Designing a minibinder against a peptidase

The target is a peptidase, possibly a single domain of it: MKYGFFDEKELQSPKDPYKSPFPHVVRDELLNLLNRIRREWGKPVLVNSGYRSPEYNATIPGAVPNSYHTKGMAADIRPDDPRLIPEFQDLCLEINADGGVGLYDAFVHVDVRGRHAFWDYRSRK

The starting binder is: LYRALLAVANRLMRRLRRRLAAGEDFERASAEFQARLAREYAAVQEEYRNGPESPAERANIMRFLSLRRRYQLQRARRRWERRRAGLPPLPGDQ

Computed backbone of the complex, before any changes:
């Protein structure tokens, strides 16, 4: 089942045994953000992590309790060509100026927390 | 603090885009944009100097706005150069 550009299987980890309680796997606000990013990017956007159950989230090293991923409000995404990661990250900063954007070497975290949040954990800035 | 800085950035970027569309030279218009942005940012930061944001949070906001501005200027330059060459804008250079 697709929700715009995204298959429900990629919005929820296949390793997570607990199904999302949300009708579209993530909250509609996040789905709208992801579809806008994909549309403006014009190329495939891959989802490393979308919805995580609280139980599954607890098994992930470094994950915080009550992560926005457990609320269906966050996704970790990347372009299909890793050489384009810097430009993709710049697009996400532009689009999601009023939400959360976190920069990592191999992906970007985006969320719909309703206020600006920014962090940059890349090894070269 | 953040919303006020973002509002300044968005307003001045829209003004820059209009000036470029009207045929102004990119280097001159961009330099004037950046000079005015610096002055208005300083005024907003002074107005909010006693706000709740820590120095680290303030630096983080300014880094975010700087990365965003760099991207916006790169796209604006590319669109301006293509228009001068008689080429259509690239997808995503709205």
């Amino acid at each position: 089942m697709k929700y715009g550009f995204f298959d429900e299987k990629e919005l929820q980890s296949p390793k997570d045994p607990y199904k999302s309680p949300f009708p579209h796997v993530v909250r509609d606000e996040l789905l709208n953000l992801l579809n806008r990013i994909r549309r403006e990017w014009g190329k495939p956007v891959l989802v490393n992590s979308g919805y995580r159950s609280p139980e599954y989230n607890a098994t992930i090293p470094g994950a915080v309790p009550n992560s926005y991923h457990t609320k269906g409000m966050a996704a970790d995404i990347r372009p299909d060509d890793p050489r384009l990661i810097p430009e993709f990250q710049d697009l996400c900063l532009e689009i999601n100026a009023d939400g959360g954007v976190g920069l990592y070497d191999a992906f970007v975290h985006v969320d719909v927390r309703g206020r600006h949040a920014f962090w940059d954990y890349r090894s070269r800035k | 603090l953040y919303r006020a800085l973002l509002a300044v950035a968005n307003r001045l970027m829209r003004r820059l885009r209009r000036r470029l569309a009207a045929g102004e030279d990119f280097e001159r218009a961009s330099a004037e944009f950046q000079a005015r942005l610096a002055r208005e940012y300083a005024a907003v930061q002074e107005e909010y100097r006693n706000g709740p944001e820590s120095p680290a949070e303030r630096a983080n906001i300014m880094r975010f706005l700087s990365l965003r501005r760099r991207y916006q200027l790169q796209r604006a330059r590319r669109r301006w150069e293509r228009r001068r060459a008689g080429l259509p804008p690239l997808p995503g250079d709205q």

All structures and binding effects here are model predictions, not experimental findings.

With R3Q+Q72M+Q74R, does the binder become less sticky toward the target?

Result: Yes, it is predicted to be less sticky, so the starting binder remains the parent sequence, the best design so far. Binder Gln3 hydrogen-bonds to target Asp98, and Arg74 forms a salt bridge with target Asp90. But Met72 cannot keep glutamine's hydrogen bond to target Glu94, whose salt bridge passes from binder Arg68 to Arg75. The disturbance there may outweigh the gains.

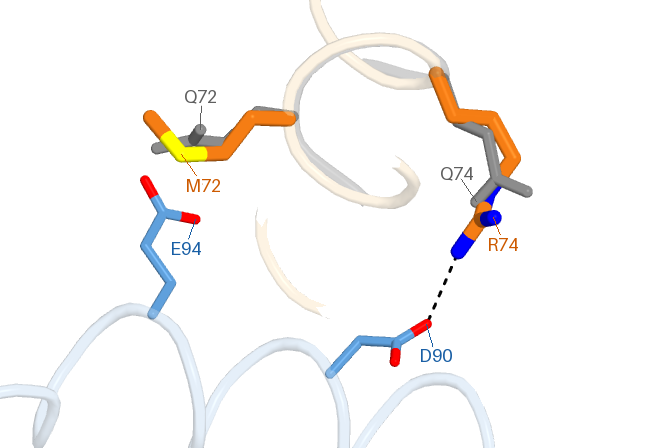
Q72M+Q74R near target Asp90 and Glu94, with old side chains gray, new ones orange and target residues blue. Each close-up shows one of several predicted models, with close polar atoms joined by dashes; the text counts only contacts that most of the models share.

Does Y2Q+F64I+L67V strengthen binding?

Result: No, predicted binding gets much weaker, with no reliable pose. In the parent, Tyr2 on the first helix hydrogen-bonds to target His116 and the Ala97 backbone. On the third helix, Phe64 lies against target Leu93, Ala97, His116 and Phe118, while Leu67 also touches target Leu93. Shrinking all three probably leaves this patch poorly covered.

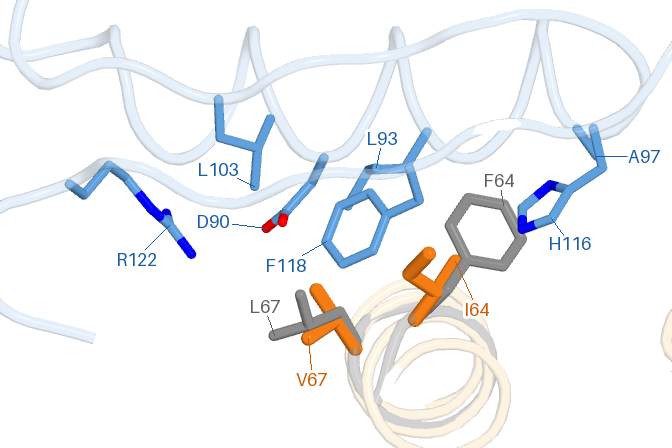
F64I+L67V overlaid on the parent's pose near target Leu93, Ala97, His116 and Phe118.

How is the thermodynamic favourability of binding affected by Y2F+V8A+R63K?

Result: It is predicted to go down. Binder Lys63 preserves arginine's salt bridge to target Asp120, and position 8 stays off the interface. Phe2 rests against target Ala97 and His116 but lacks tyrosine's hydroxyl and loses both hydrogen bonds, a plausible cause.

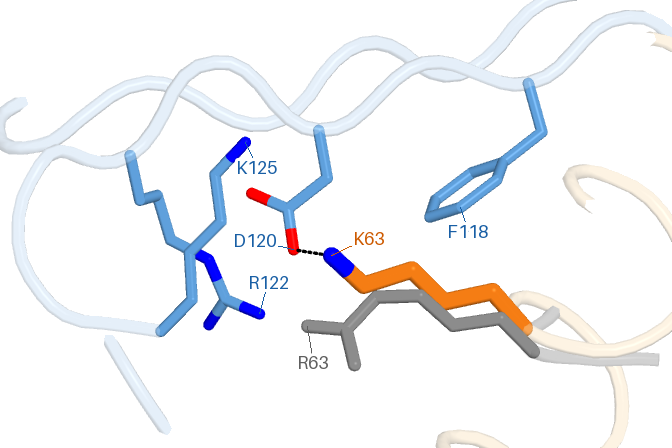
R63K near target Phe118, Asp120 and Arg122.

Does A21R+Q72M make the binder less sticky?

Result: Yes, less sticky in the model. Binder position 21 makes no lasting contact. Met72 touches target Glu94 without a hydrogen bond, and binder Arg75 again takes over Arg68's salt bridge. Methionine seems a poor trade in these surroundings, though it is not tested alone.

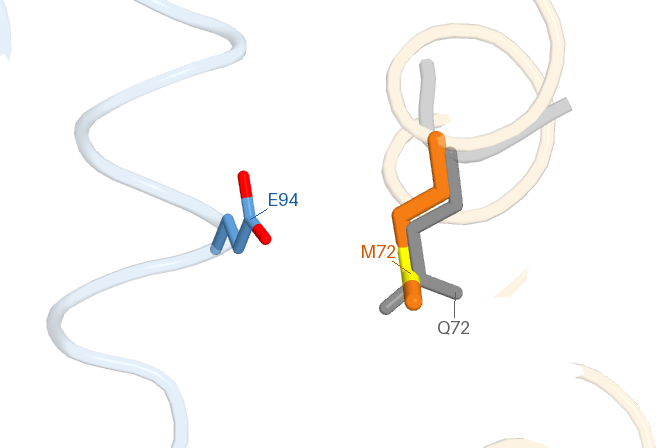
Q72M beside target Glu94.

Does N60T+F64P+R68Q strengthen binding?

Result: No, computed binding weakens sharply, and no dependable pose emerges. The swaps remove binder Asn60, which hydrogen-bonds to the target's Phe118 backbone, the Phe64 ring, and the Arg68 charge that pairs with target Glu94. Proline may also kink the helix carrying them.

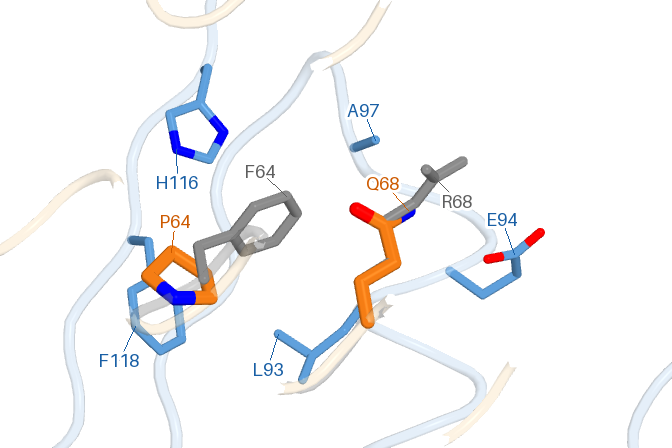
R68Q+F64P overlaid on the parent's pose near target Glu94, His116 and Phe118.

What does L67I+Q72E do to the favourability of binding?

Result: The predicted favourability falls steeply, leaving the pose uncertain. Binder Glu72 would put a negative charge where glutamine hydrogen-bonds to acidic target Glu94. Isoleucine branches closer to the backbone than leucine and may fit poorly against target Leu93. Either could be responsible.

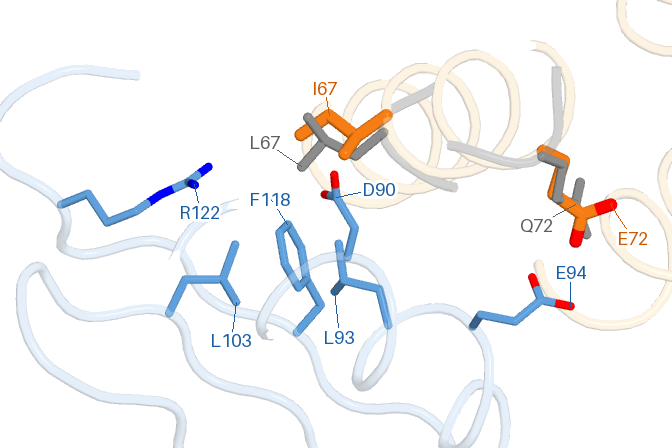
L67I+Q72E overlaid on the parent's pose near target Leu93 and Glu94.

With R3Q+Q74M, does the binder become less sticky?

Result: No, it is predicted to be stickier, and this variant becomes the parent sequence. Gln3 hydrogen-bonds to target Asp98, where arginine made no stable contact. Met74, like the glutamine before it, holds nothing on the target. Binder Arg75 gains a salt bridge to target Glu94, this time without displacing Arg68, which may explain the contrast with the first step.

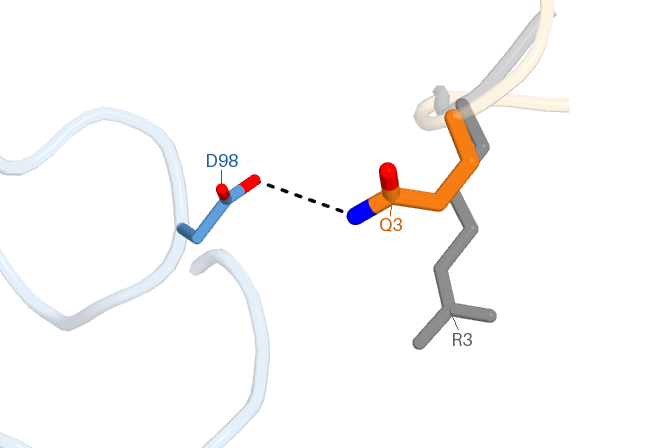
R3Q beside target Asp98.

Does Y2F+Y48N strengthen binding?

Result: No, modelled binding is far weaker, without a trustworthy pose. The swap at position 2 again removes the hydroxyl from the tyrosine that bonds to target Ala97 and His116. Tyr48, on the binder's second helix, is off the interface, so any effect of asparagine there is probably indirect.

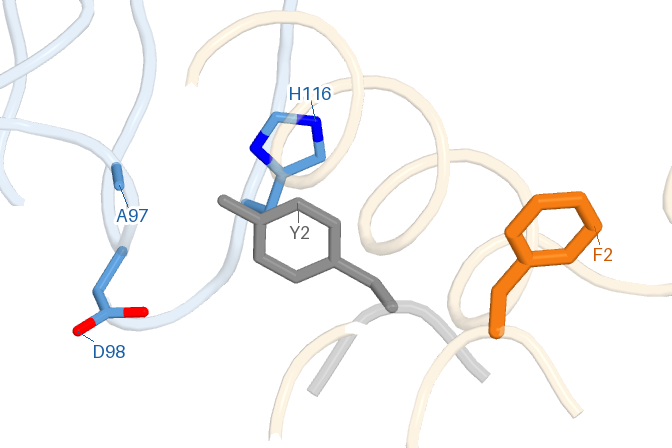
Y2F overlaid on the parent's pose near target Ala97 and His116.

How is the favourability of binding affected by R17Q+Y71T+R78K?

Result: It drops greatly in the prediction. Binder Tyr71 spans target Asp90, Leu91 and Glu94, whereas threonine reaches only Asp90, albeit with a hydrogen bond. Binder Leu67 and Gln72 also lose packing, and positions 17 and 78 give up faint contacts with target Glu94 and Glu87. The combined losses may be too much for this acidic helix of the target.

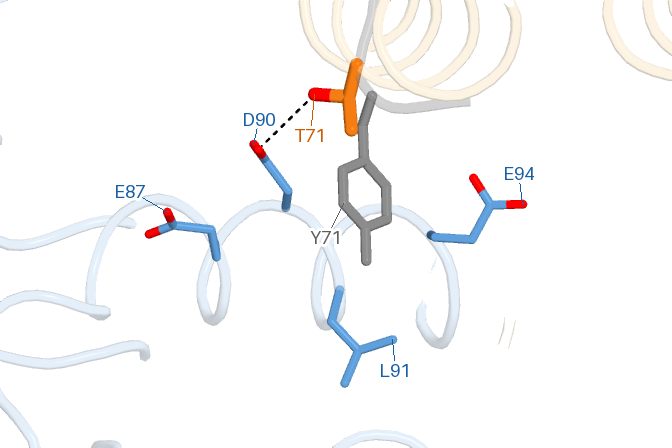
Y71T near target Asp90, Leu91 and Glu94.

Does Y2F+R63K leave the binder less sticky?

Result: Yes, much less sticky by prediction. Lys63 keeps the salt bridge to target Asp120 and still sits near positively charged target Arg122. Phe2 keeps its packing but loses both hydrogen bonds. Every variant with Y2F has fared worse, pointing to the hydroxyl, although other swaps always accompany it.

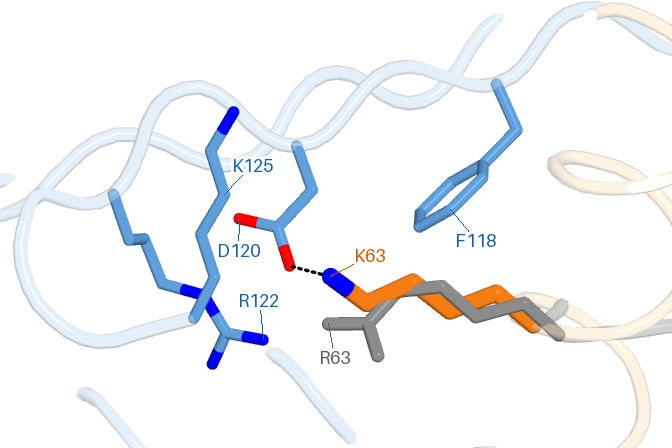
R63K near target Phe118, Asp120 and Arg122.

Does Y71A+Q72M strengthen binding?

Result: Yes, predicted binding strengthens, and both swaps enter the parent sequence. Ala71 touches target Asp90 and Glu94 but not Leu91, and Met72 packs against target Glu94 without a hydrogen bond. Binder Arg68 now lies against target Leu93 and bonds to its backbone, while Leu67 leaves that residue. Removing the bulky ring may let the helix settle differently, making methionine acceptable. Alanine also favours helices more than the threonine tried earlier.

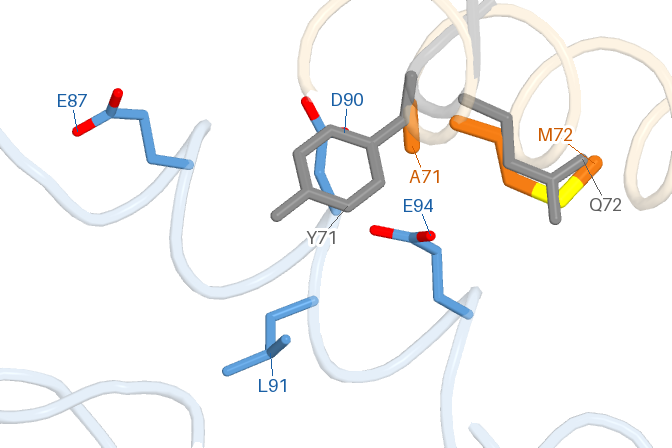
Y71A+Q72M near target Asp90, Leu91 and Glu94.

How does R63P+R68F affect the favourability of binding?

Result: It is computed to go far down. Pro63 loses the salt bridge to target Asp120 and probably distorts the helix, as binder Asn60 also lets go of the target's Phe118 backbone. Phe68 touches target Glu94 and Ala97 but cannot reproduce arginine's hydrogen bonds to the target backbone at Leu93 and Glu94.

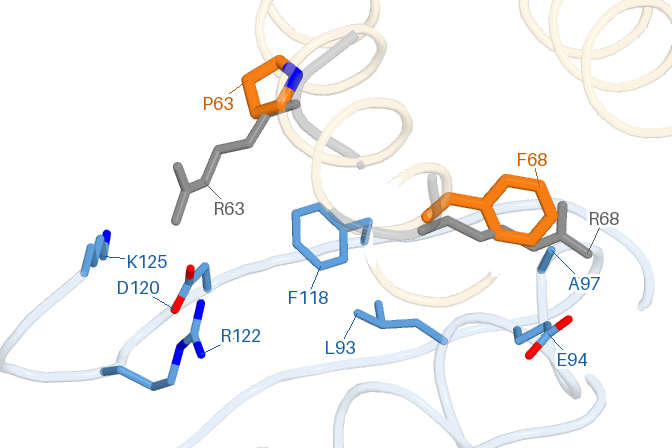
R68F+R63P near target Leu93, Glu94 and Asp120.

With F64I+L67H, does the binder become less sticky?

Result: No, it is predicted to be about equally sticky, and the parent stays. Ile64 leaves target Leu93 and Ala97 but covers His116, Ala117 and Phe118, and His67 touches target Phe118 as leucine did. Binder Arg63 trades its salt bridge for a backbone hydrogen bond, Tyr2 and Asn60 each lose a hydrogen bond, and Arg17 pairs with target Glu94. Gains and losses appear to balance, so F64I need not be damaging.

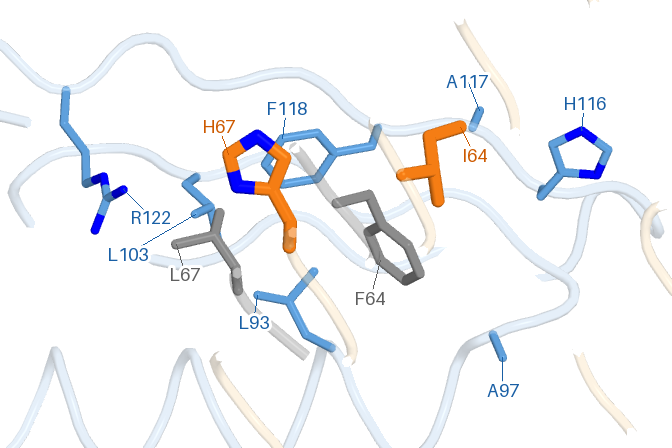
F64I+L67H near target His116, Ala117 and Phe118.

Does Q3Y+M72L+P91A strengthen binding?

Result: No, predicted binding stays about the same, and the swaps are not kept. Tyr3 retains the hydrogen bond to target Asp98 and adds one to the target's His116 backbone. Leu72 packs against target Glu94 like methionine, while Ala91, in a binder loop, loses proline's contact with target Gly42. Extra hydrogen bonds do not guarantee a gain.

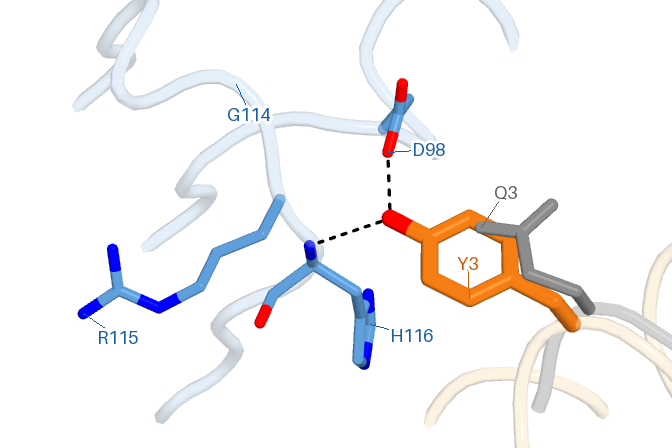
Q3Y near target Asp98 and His116.

How is the favourability of binding affected by Y48H+R70Q+M74R?

Result: It is predicted to go up, making this variant the parent sequence. The salt bridge to target Asp90 moves one helical turn, from binder position 70 to Arg74, where methionine only grazed it. Binder Arg17 gains a salt bridge to target Glu94, and His48 stays off the interface. Unlike in the first step, Arg74 has no Arg70 beside it, so one well-placed charge may suit this spot better than two.

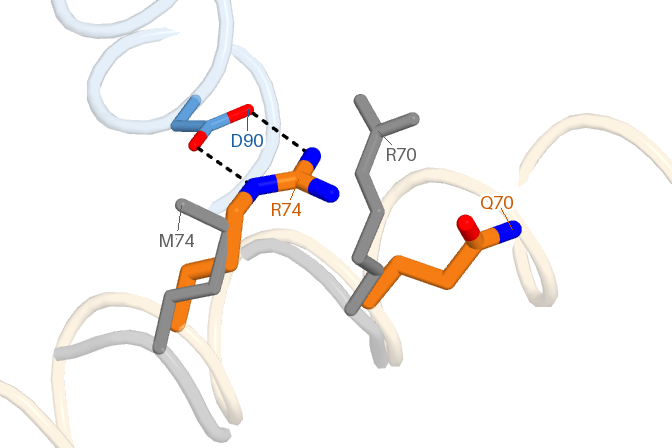
M74R+R70Q beside target Asp90.

Does Y2R+G92R make the binder less sticky?

Result: Yes, less sticky in the model. Arg2 forms a salt bridge with target Asp98 but loses tyrosine's hydrogen bonds to target Ala97 and His116, and binder Gln3 releases Asp98. Arg92, in a binder loop, only brushes target Glu40. The new charge pair apparently cannot replace the lost bonds.

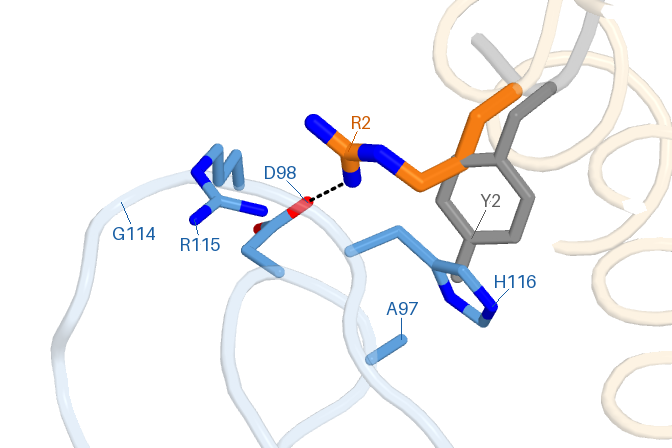
Y2R near target Ala97, Asp98 and His116.

Does N60V+F64E strengthen binding?

Result: No, binding is predicted to get much weaker. Val60 cannot make asparagine's hydrogen bond to the target's Phe118 backbone. Glu64 bonds to target His116 but abandons Leu93 and Ala97, and binder Arg63 loses its salt bridge. Since isoleucine was tolerated at 64, placing a charge on this largely nonpolar patch is a likely cost.

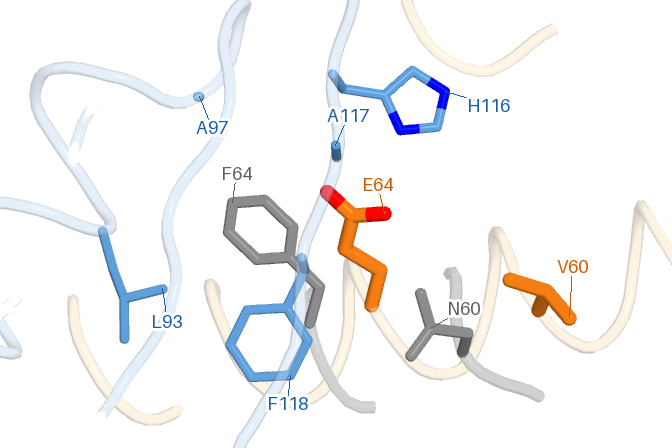
F64E+N60V near target Leu93, His116 and Phe118.

The best design carries R3Q+Y48H+R70Q+Y71A+Q72M+Q74R and is predicted to bind far better than the start, with a confidently modelled interface: LYQALLAVANRLMRRLRRRLAAGEDFERASAEFQARLAREYAAVQEEHRNGPESPAERANIMRFLSLRRQAMLRRARRRWERRRAGLPPLPGDQ

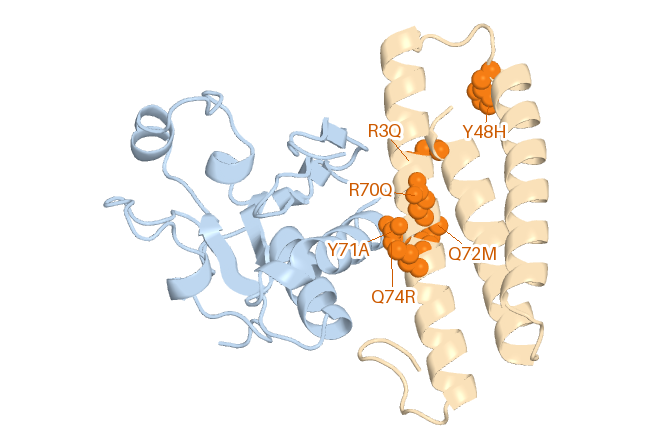
The final complex, with the target pale blue, the binder pale orange and side chains that differ from the start as orange spheres.

The predictions favour a nonpolar centre, with binder Phe64 covering target Leu93, Ala97, His116 and Phe118, flanked by Leu6 and Leu67. Around it they favour hydrogen bonding: Tyr2 to target Ala97 and His116, Gln3 to target Asp98, and Asn60 and Arg68 to the target backbone. The target's acidic residues suit binder arginines, with Arg63 at Asp120, Arg74 at Asp90, Arg17 and Arg75 at Glu94, and Arg78 at Glu87. A small alanine at binder position 71 works together with methionine or leucine at 72.

The predictions argue against replacing binder Tyr2, putting proline in the third helix, or placing acidic side chains at 64 or 72. Valine or isoleucine at 67 and threonine at 71 also appear only in much poorer designs. Because every step combines swaps, these preferences are inferences, and a swap that fares badly in one setting may suit another.